Client: The surface to cover is one face of ribosomal silencing factor RsfS from a gammaproteobacterium, where strands, helices and loops meet.
Target sequence: MTKLLTAAELKDLALASIEELKAQDITVLDVRGKASFTDFMIVASGTSDRHLKAMSNQIHIDAKAAGNPPLSTEGEDTRNWILVDLGDVIVHLMRPEVREMYEIEKLWRIGGNMRTSNHSA
Starting binder, a 66-residue minibinder: MNERLAALLEEMEDGGEIRLAFTALAMARVLEKRAIRSGDPAEFDRKADRLVDRIEEYREEQRRAQ

The predicted pose of the binder on its target:
């Protein structure tokens, strides 16, 4: 009997997929408490549109083989920002300049993890 | 498209928050595909409402941070 992976197992599977392809600057966000539709987001950078697509494809292959095929993928036609929805995990594959521009990590962070708590705030 | 989200996207674009609007749209497409896959069209509206709630909270946080 094949069942969907737990959120943590999906997270580890997606991490392994993109690490195999040498994803850059991988950040994992625990978004329980800020997002109602997923548990973790992974944000990672790639060096080219082909690199982003390759990582997306690897996630698809690995997740399907584990019995948890992705629910959807967005952005493959632009390849500057590919978003792979695994359900309890959403993976953001981005060029570095796009990643800085759209501030995904700030939008979904928990609390004031920008280290502003020791300022005049 | 969810009417609250559409109105928010227009407001953000008019106010120069283009990157946040694009982020919101990317997430909205994910939520829409989930709703189609699950056969529950109300799921999109519920999750889009939650997305709007979070984006407006983030916009307020940004205004306070200048």
């Amino acid at each position: 009997m094949t069942k969907l992976l737990t959120a943590a197992e999906l997270k580890d599977l997606a991490l392994a997929s993109i690490e195999e392809l040498k994803a850059q600057d991988i950040t994992v966000l625990d978004v329980r408490g800020k997002a109602s539709f997923t548990d973790f987001m992974i944000v990672a950078s790639g060096t080219s549109d082909r690199h982003l697509k390759a990582m997306s494809n690897q996630i698809h292959i690995d997740a399907k083989a584990a019995g948890n095929p992705p629910l959807s993928t967005e952005g493959e036609d632009t390849r500057n920002w590919i978003l792979v929805d695994l359900g309890d995990v959403i993976v953001h594959l981005m060029r570095p300049e796009v990643r800085e521009m759209y501030e995904i990590e700030k939008l979904w962070r928990i609390g004031g993890n920008m280290r502003t708590s020791n300022h005049s705030a | 498209m969810n009417e609250r989200l559409a109105a928010l996207l227009e407001e953000m674009e008019d106010g120069g928050e283009i990157r946040l609007a694009f982020t919101a749209l990317a997430m909205a497409r994910v939520l829409e595909k989930r709703a189609i896959r699950s056969g529950d069209p109300a799921e999109f509206d519920r999750k889009a409402d939650r997305l709007v709630d979070r984006i407006e909270e983030y916009r307020e946080e940004q205004r306070r941070a200048q």
What does the binder touch there?

Consultant: Helices 2 and 3 do the work. In the predicted complex, helix 2 runs from the target's Tyr102 and Trp81, past Leu83 and Asp85, to Phe37 and Gly87. Helix 3 lies over the target's Lys34, Ser36, Leu107 and Trp108. Everything here, structures and outcomes alike, is a prediction model's reading of the interface, not a laboratory measurement.

Client: Take helix 2 first: Phe22 to Ile with Arg34 to Gln. Which direction does binding move?

Consultant: Sharply downward, by prediction. Phe22 packs on the target's Trp81 and Tyr102. Arg34 forms a salt bridge with Asp85 and hydrogen-bonds to the backbone of Phe37 and Gly87. The model finds no reliable placement for the variant, so its new contacts are unknown. Gln34 has no charge to pair with Asp85, a likely part of the loss. The parent sequence stays.

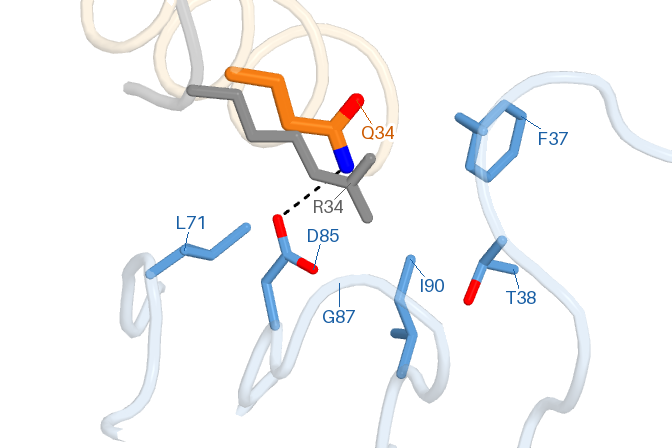
Arg34 to Gln, with the old side chain in gray, the new one in orange and target residues including Phe37, Asp85 and Gly87 in blue. In every panel, a dashed line is a polar contact in that particular model; the discussion ignores those that don't recur across predictions.

Client: Next, Leu20 to Thr and Leu31 to Phe, also on helix 2. Does the pair improve binding, or is it a liability?

Consultant: It's a serious liability, the model predicts. Leu20 only grazes the target's Leu107, while Leu31 packs on Phe37. The variant again has no dependable predicted pose, so the contacts cannot say which substitution hurts. The parent sequence is unchanged.

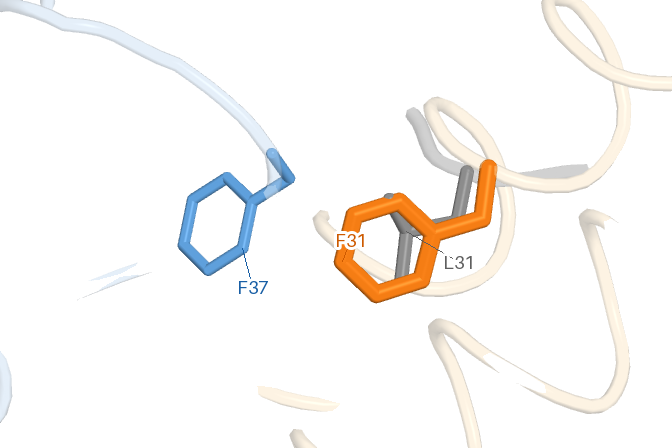
Leu31 to Phe, beside the target's Phe37.

Client: Consider Arg29 to Trp with Val30 to Ile. Is this variant a stronger or weaker binder than the parent sequence?

Consultant: Weaker, by prediction, and plainly so. Arg29 lies against the target's Glu74, but Trp29 finds no lasting contact. Ile30 keeps Leu83, loses Asp85, and reaches Phe37 and Ile90. The binder shifts, and Phe22 and Thr23 both come away from Trp81. Extra bulk on this stretch may be what displaces it. The parent sequence stands.

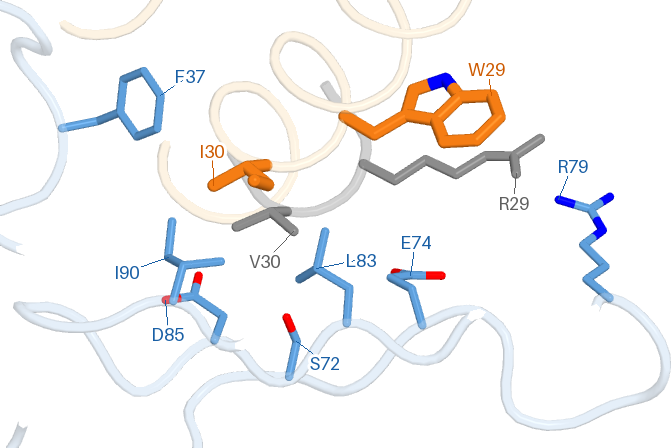
Arg29 to Trp and Val30 to Ile, near the target's Glu74, Leu83 and Asp85.

Client: On helix 3, try Lys47 to Tyr and Arg54 to Ile. Statement: the pair would impair recognition of the target. True?

Consultant: Not true; predicted recognition improves, and this variant becomes the parent sequence. Tyr47 still packs on Phe37. Arg54 sits near the target's Lys34, a like charge, and hydrogen-bonds to the backbone of Leu107. Ile54 gives up that bond but packs on Lys34 and Trp108. Removing the repulsion probably helps, though the two substitutions are not separated.

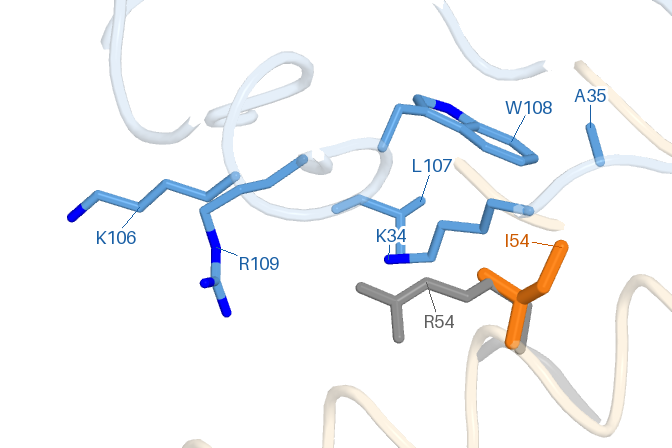
Arg54 to Ile, near the target's Lys34, Leu107 and Trp108.

Client: Now Leu31 to Glu and Arg34 to Lys. Does the pair render the binder less effective at binding the target?

Consultant: Yes, far less effective, by prediction. Leu31 rests on the target's Phe37; Arg34 holds Asp85 and the backbone of Phe37 and Gly87. The modelled complex loses its definition, so no replacement contacts can be trusted. Lys34 keeps the positive charge, but Glu31 sets a negative charge where a greasy side chain met Phe37, a plausible cause. The parent sequence holds.

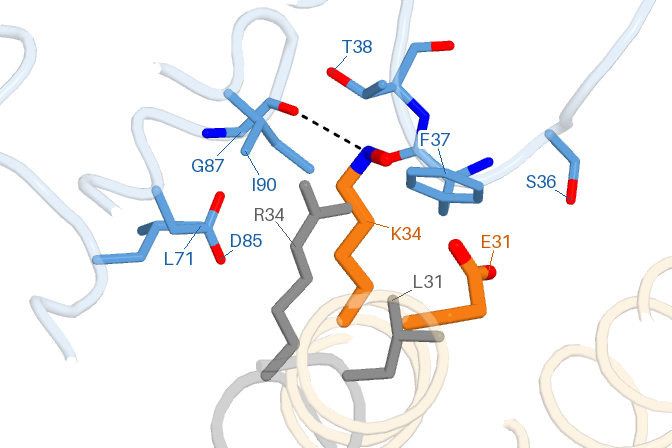
Leu31 to Glu and Arg34 to Lys, near the target's Phe37, Asp85 and Gly87.

Client: What about two larger side chains, Thr23 to Phe and Val30 to Phe? Which direction does binding move?

Consultant: Steeply downward, the model predicts. Thr23 packs on the target's Trp81 and Ile104, and Val30 on Asp85. With both enlarged, no trustworthy pose emerges. Crowding is a reasonable inference, but which Phe is responsible stays open. The parent sequence is kept.

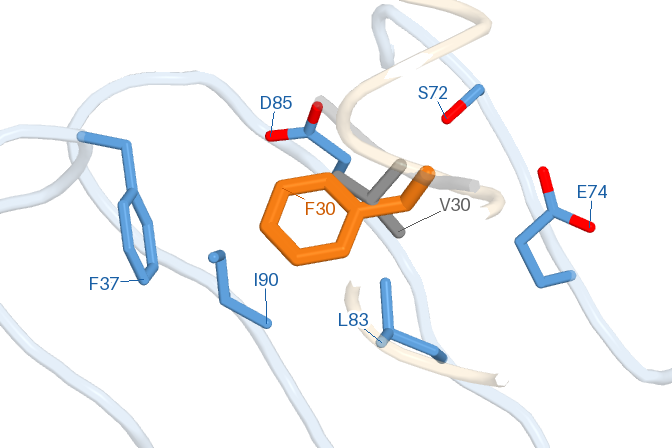
Val30 to Phe, near the target's Leu83, Asp85 and Ile90.

Client: Phe22 to Asp and Thr23 to Ile, at the Tyr102 end of helix 2: does this improve binding, or is it a liability?

Consultant: It improves predicted binding, and the variant becomes the parent sequence. Asp22 gives up Phe22's packing on Trp81 but hydrogen-bonds to the target's Tyr102. Ile23 packs on Trp81, Tyr102 and Ile104. A polar partner for Tyr102 beside a greasier residue facing Trp81 probably suits this patch, though credit belongs to the pair.

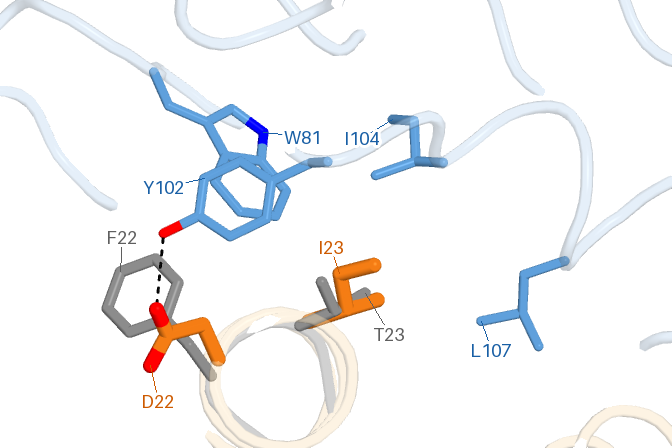
Phe22 to Asp and Thr23 to Ile, near the target's Trp81, Tyr102 and Ile104.

Client: Back on helix 3, Tyr47 to Phe and Ile55 to Tyr. Stronger or weaker than the parent sequence?

Consultant: Much weaker, by prediction. Yet Phe47 still packs on the target's Phe37, and Tyr55 still packs on Leu107, as Ile55 did. The small losses elsewhere, at Ala26 and Ile54, hardly account for so large a drop. The contacts leave it unexplained, and the parent sequence remains.

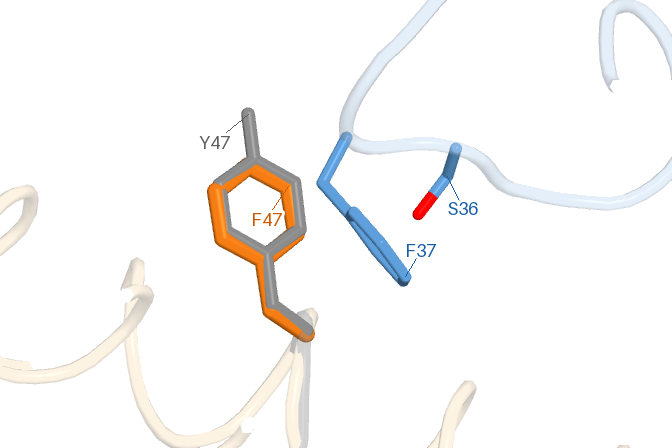
Tyr47 to Phe, near the target's Ser36 and Phe37.

Client: Statement: Arg19 to Pro with Glu57 to Asp would impair recognition of the target. True?

Consultant: Not true; predicted recognition stays steady. Arg19 hydrogen-bonds to the backbone of the target's Tyr102 and packs on its side chain. Pro19 keeps only the packing, so that bond seems dispensable here. Residue 57 has no steady contact before or after. The parent sequence is retained.

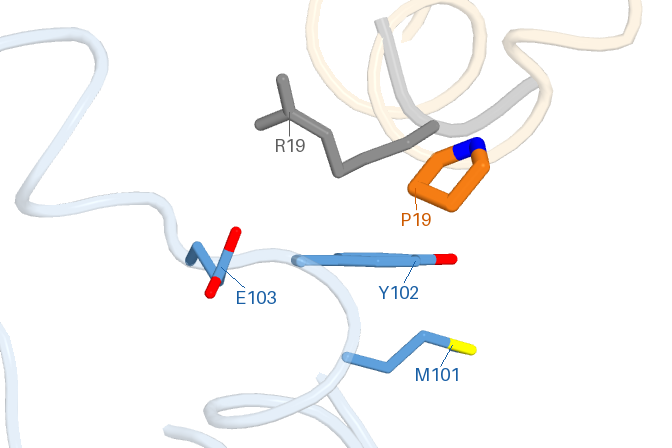
Arg19 to Pro, near the target's Met101, Tyr102 and Glu103.

Client: Does Ala26 to Val with Arg50 to Asn render the binder less effective?

Consultant: No, more effective, by prediction, and this variant is the new parent sequence. Val26 keeps the target's Trp81 but drops Leu83. Arg50 has one hydrogen bond, to the backbone of Lys34. Asn50 keeps it, adds bonds to Ser36's backbone and side chain, and packs on Ala35 and Ser36. A short polar side chain seems to suit this polar loop, though Val26 may contribute.

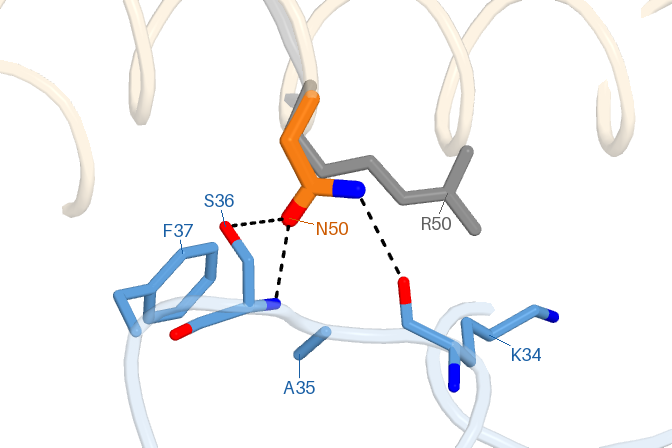
Arg50 to Asn, near the target's Lys34, Ala35 and Ser36.

Client: Further along helix 3, Glu57 to Asp and Gln62 to Met. Which direction does binding move?

Consultant: Nowhere; the prediction stays flat. Neither original residue holds the target steadily. Asp57 now packs on Gly111 and Met62 on Lys106, but these peripheral contacts apparently add little. The parent sequence stays.

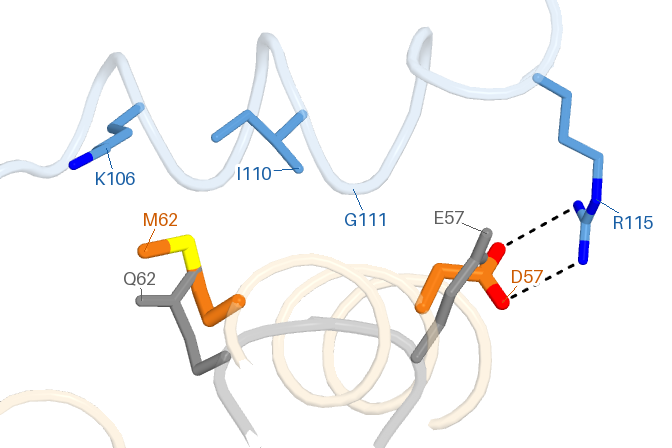
Glu57 to Asp and Gln62 to Met, near the target's Lys106, Ile110 and Gly111.

Client: Val30 to Ala and Tyr47 to Ile: an improvement or a liability?

Consultant: Neither; it's predicted to be neutral. Val30 packs on the target's Leu83 and Asp85. Ala30 keeps Leu83, and its own backbone hydrogen-bonds to Ser72. Ile47 keeps Phe37 but loses Ser36. Since the main greasy contact survives at each position, the smaller side chains are probably tolerated. The parent sequence carries on.

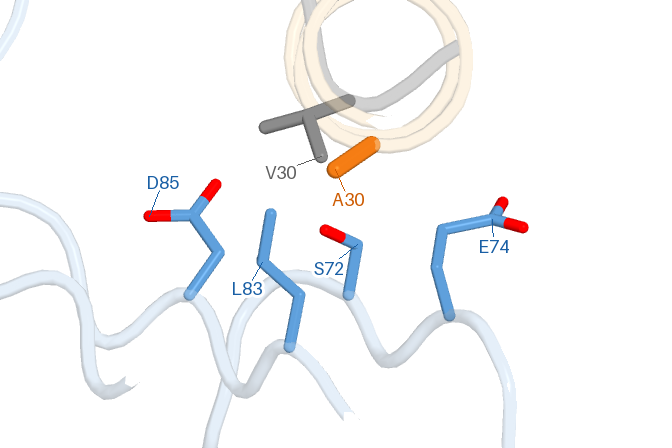
Val30 to Ala, near the target's Ser72, Leu83 and Asp85.

Client: Is the variant with Ile36 to Arg and Gln62 to Met stronger or weaker than the parent sequence?

Consultant: Neither; it's predicted to be about on par. Residue 36 has no steady target contact as Ile or as Arg, and Met62 merely brushes the target's Ile110. With so little touched, little change is unsurprising. The parent sequence is not replaced.

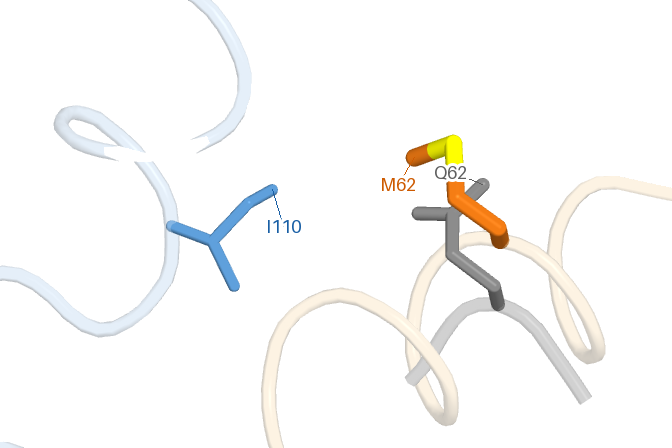
Gln62 to Met, near the target's Ile110.

Client: Statement: Glu57 to Asp with Glu61 to Val would impair recognition. True?

Consultant: Not true; predicted recognition holds steady. Glu57 has no lasting contact, and Glu61 only skims the target's Gly112. Asp57 packs on Gly111 and hydrogen-bonds to the backbone of Gly112, while Val61 packs on Ile110. Those gains bring no predicted benefit, perhaps because they lie at the margin. The parent sequence stays put.

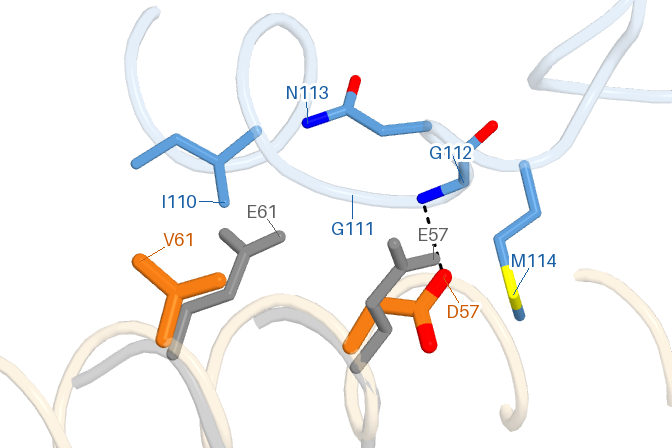
Glu57 to Asp and Glu61 to Val, near the target's Ile110, Gly111 and Gly112.

Client: Does Arg19 to Glu with Asp22 to Pro make the binder less effective?

Consultant: Yes, far less effective, by prediction. Arg19 hydrogen-bonds to the backbone of the target's Tyr102, and Asp22 to Tyr102 itself. Glu19 has only faint contact with Met101 and Tyr102, and Pro22 keeps packing alone. Losing both polar links at once probably matters, since losing Arg19's alone was tolerated. The parent sequence survives.

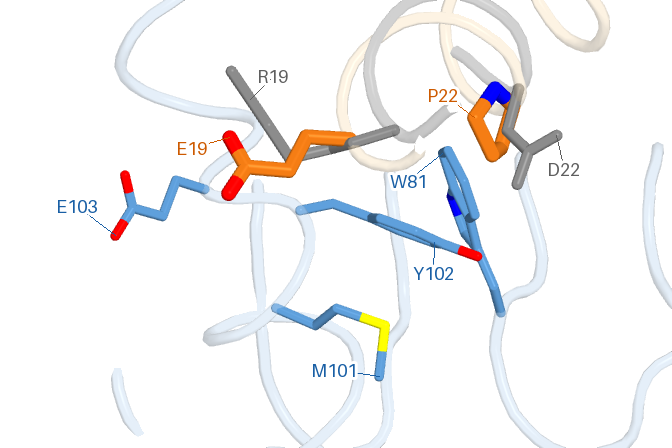
Arg19 to Glu and Asp22 to Pro, near the target's Met101 and Tyr102.

Client: Away from the interface, Gly15 to Asp on helix 1 and Asp49 to Asn on helix 3. Which direction does binding move?

Consultant: It stays flat, the model predicts. Neither position has a steady target contact before or after, which fits the lack of effect. The parent sequence is unaltered.

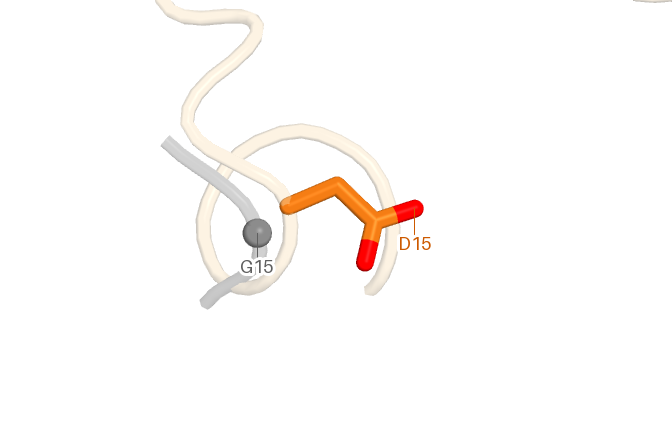
Gly15 to Asp, with no target residue near enough to be drawn.

Client: Arg19 to Pro and Glu57 to Asp again, now on the current parent sequence. Improvement or liability?

Consultant: Neither; it's neutral once more, by prediction. Pro19 again packs on the target's Tyr102 without Arg19's bond to its backbone, and residue 57 stays free of steady contact. The tolerance therefore persists with Val26 and Asn50 in place. The parent sequence is kept.

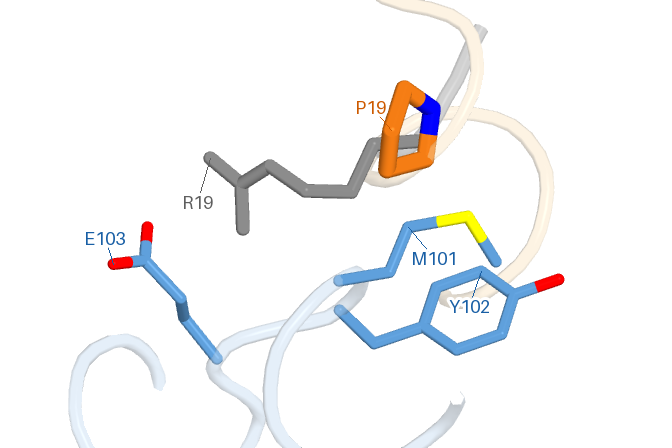
Arg19 to Pro on the later parent sequence, near the target's Met101, Tyr102 and Glu103.

Client: And Arg34 to His with Glu61 to Val: stronger or weaker than the parent sequence?

Consultant: Weaker, by prediction, and plainly so. His34 still packs on the target's Phe37 and Leu71 and hydrogen-bonds to Asp85. It loses Arg34's salt bridge and its bonds to the backbone of Phe37 and Gly87. Val61 gains Ile110. The smaller His probably cannot replace all that Arg34 does. The parent sequence stands.

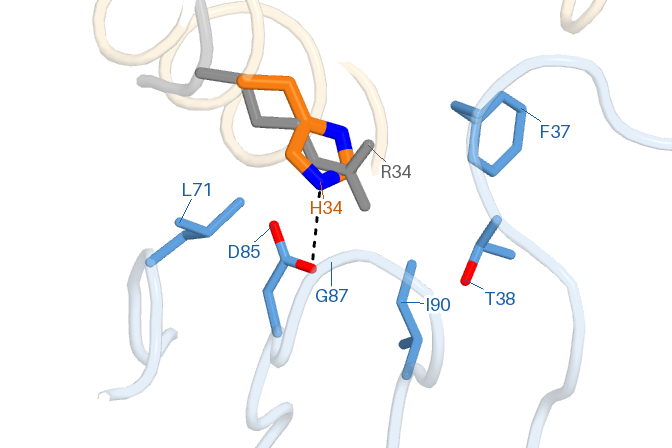
Arg34 to His, near the target's Phe37, Asp85 and Gly87.

Client: So which design finishes as the overall best?

Consultant: The one that took in Ala26 to Val and Arg50 to Asn, on top of Lys47 to Tyr, Arg54 to Ile, Phe22 to Asp and Thr23 to Ile. It is predicted to be far better than the start.
Final binder: MNERLAALLEEMEDGGEIRLADIALVMARVLEKRAIRSGDPAEFDRYADNLVDIIEEYREEQRRAQ

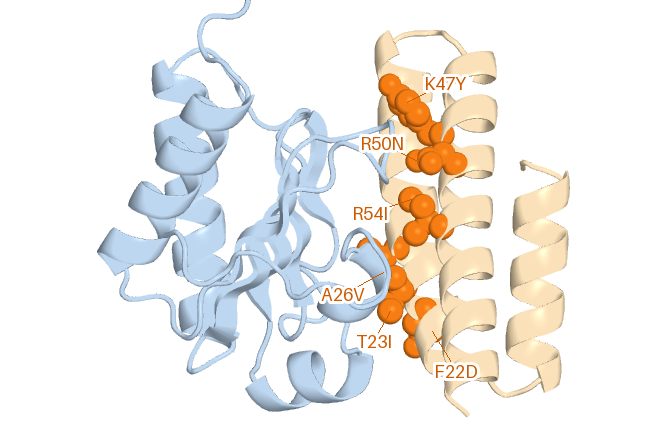
The whole final complex, with the target pale blue, the binder pale orange and the side chains that differ from the start as orange spheres.

Client: What, then, does this target want from a binder?

Consultant: The predictions favor Arg at position 34 most consistently. It answers the target's Asp85 and the backbone of Phe37 and Gly87, and Gln, Lys and His all fare worse there, though always alongside another substitution. At the Tyr102 end, they favor Asp22 with Ile23, credited as a pair. Arg19 can become Pro, but Glu19 with Pro22 is best avoided.

Along the middle of helix 2, keep side chains greasy and modest in size. Val26 belongs to a favored pair, and position 30 accepts Val or Ala, while variants with Ile or Phe there do worse in company. Leu31 suits the target's Phe37; variants carrying Phe or Glu there fail, with the cause not isolated.

On helix 3, the favored set is Tyr47, Asn50 and Ile54: packing on Phe37, hydrogen bonds around Ser36, and an uncharged contact beside Lys34. Ile47 also appears tolerable. Avoid combining Phe47 with Tyr55, even though the contacts don't explain why. Positions 15, 36, 49, 57 and 62 look permissive for the changes tried, so they offer little leverage. Val61 is neutral in one pairing, which makes His34 the likelier culprit in the other.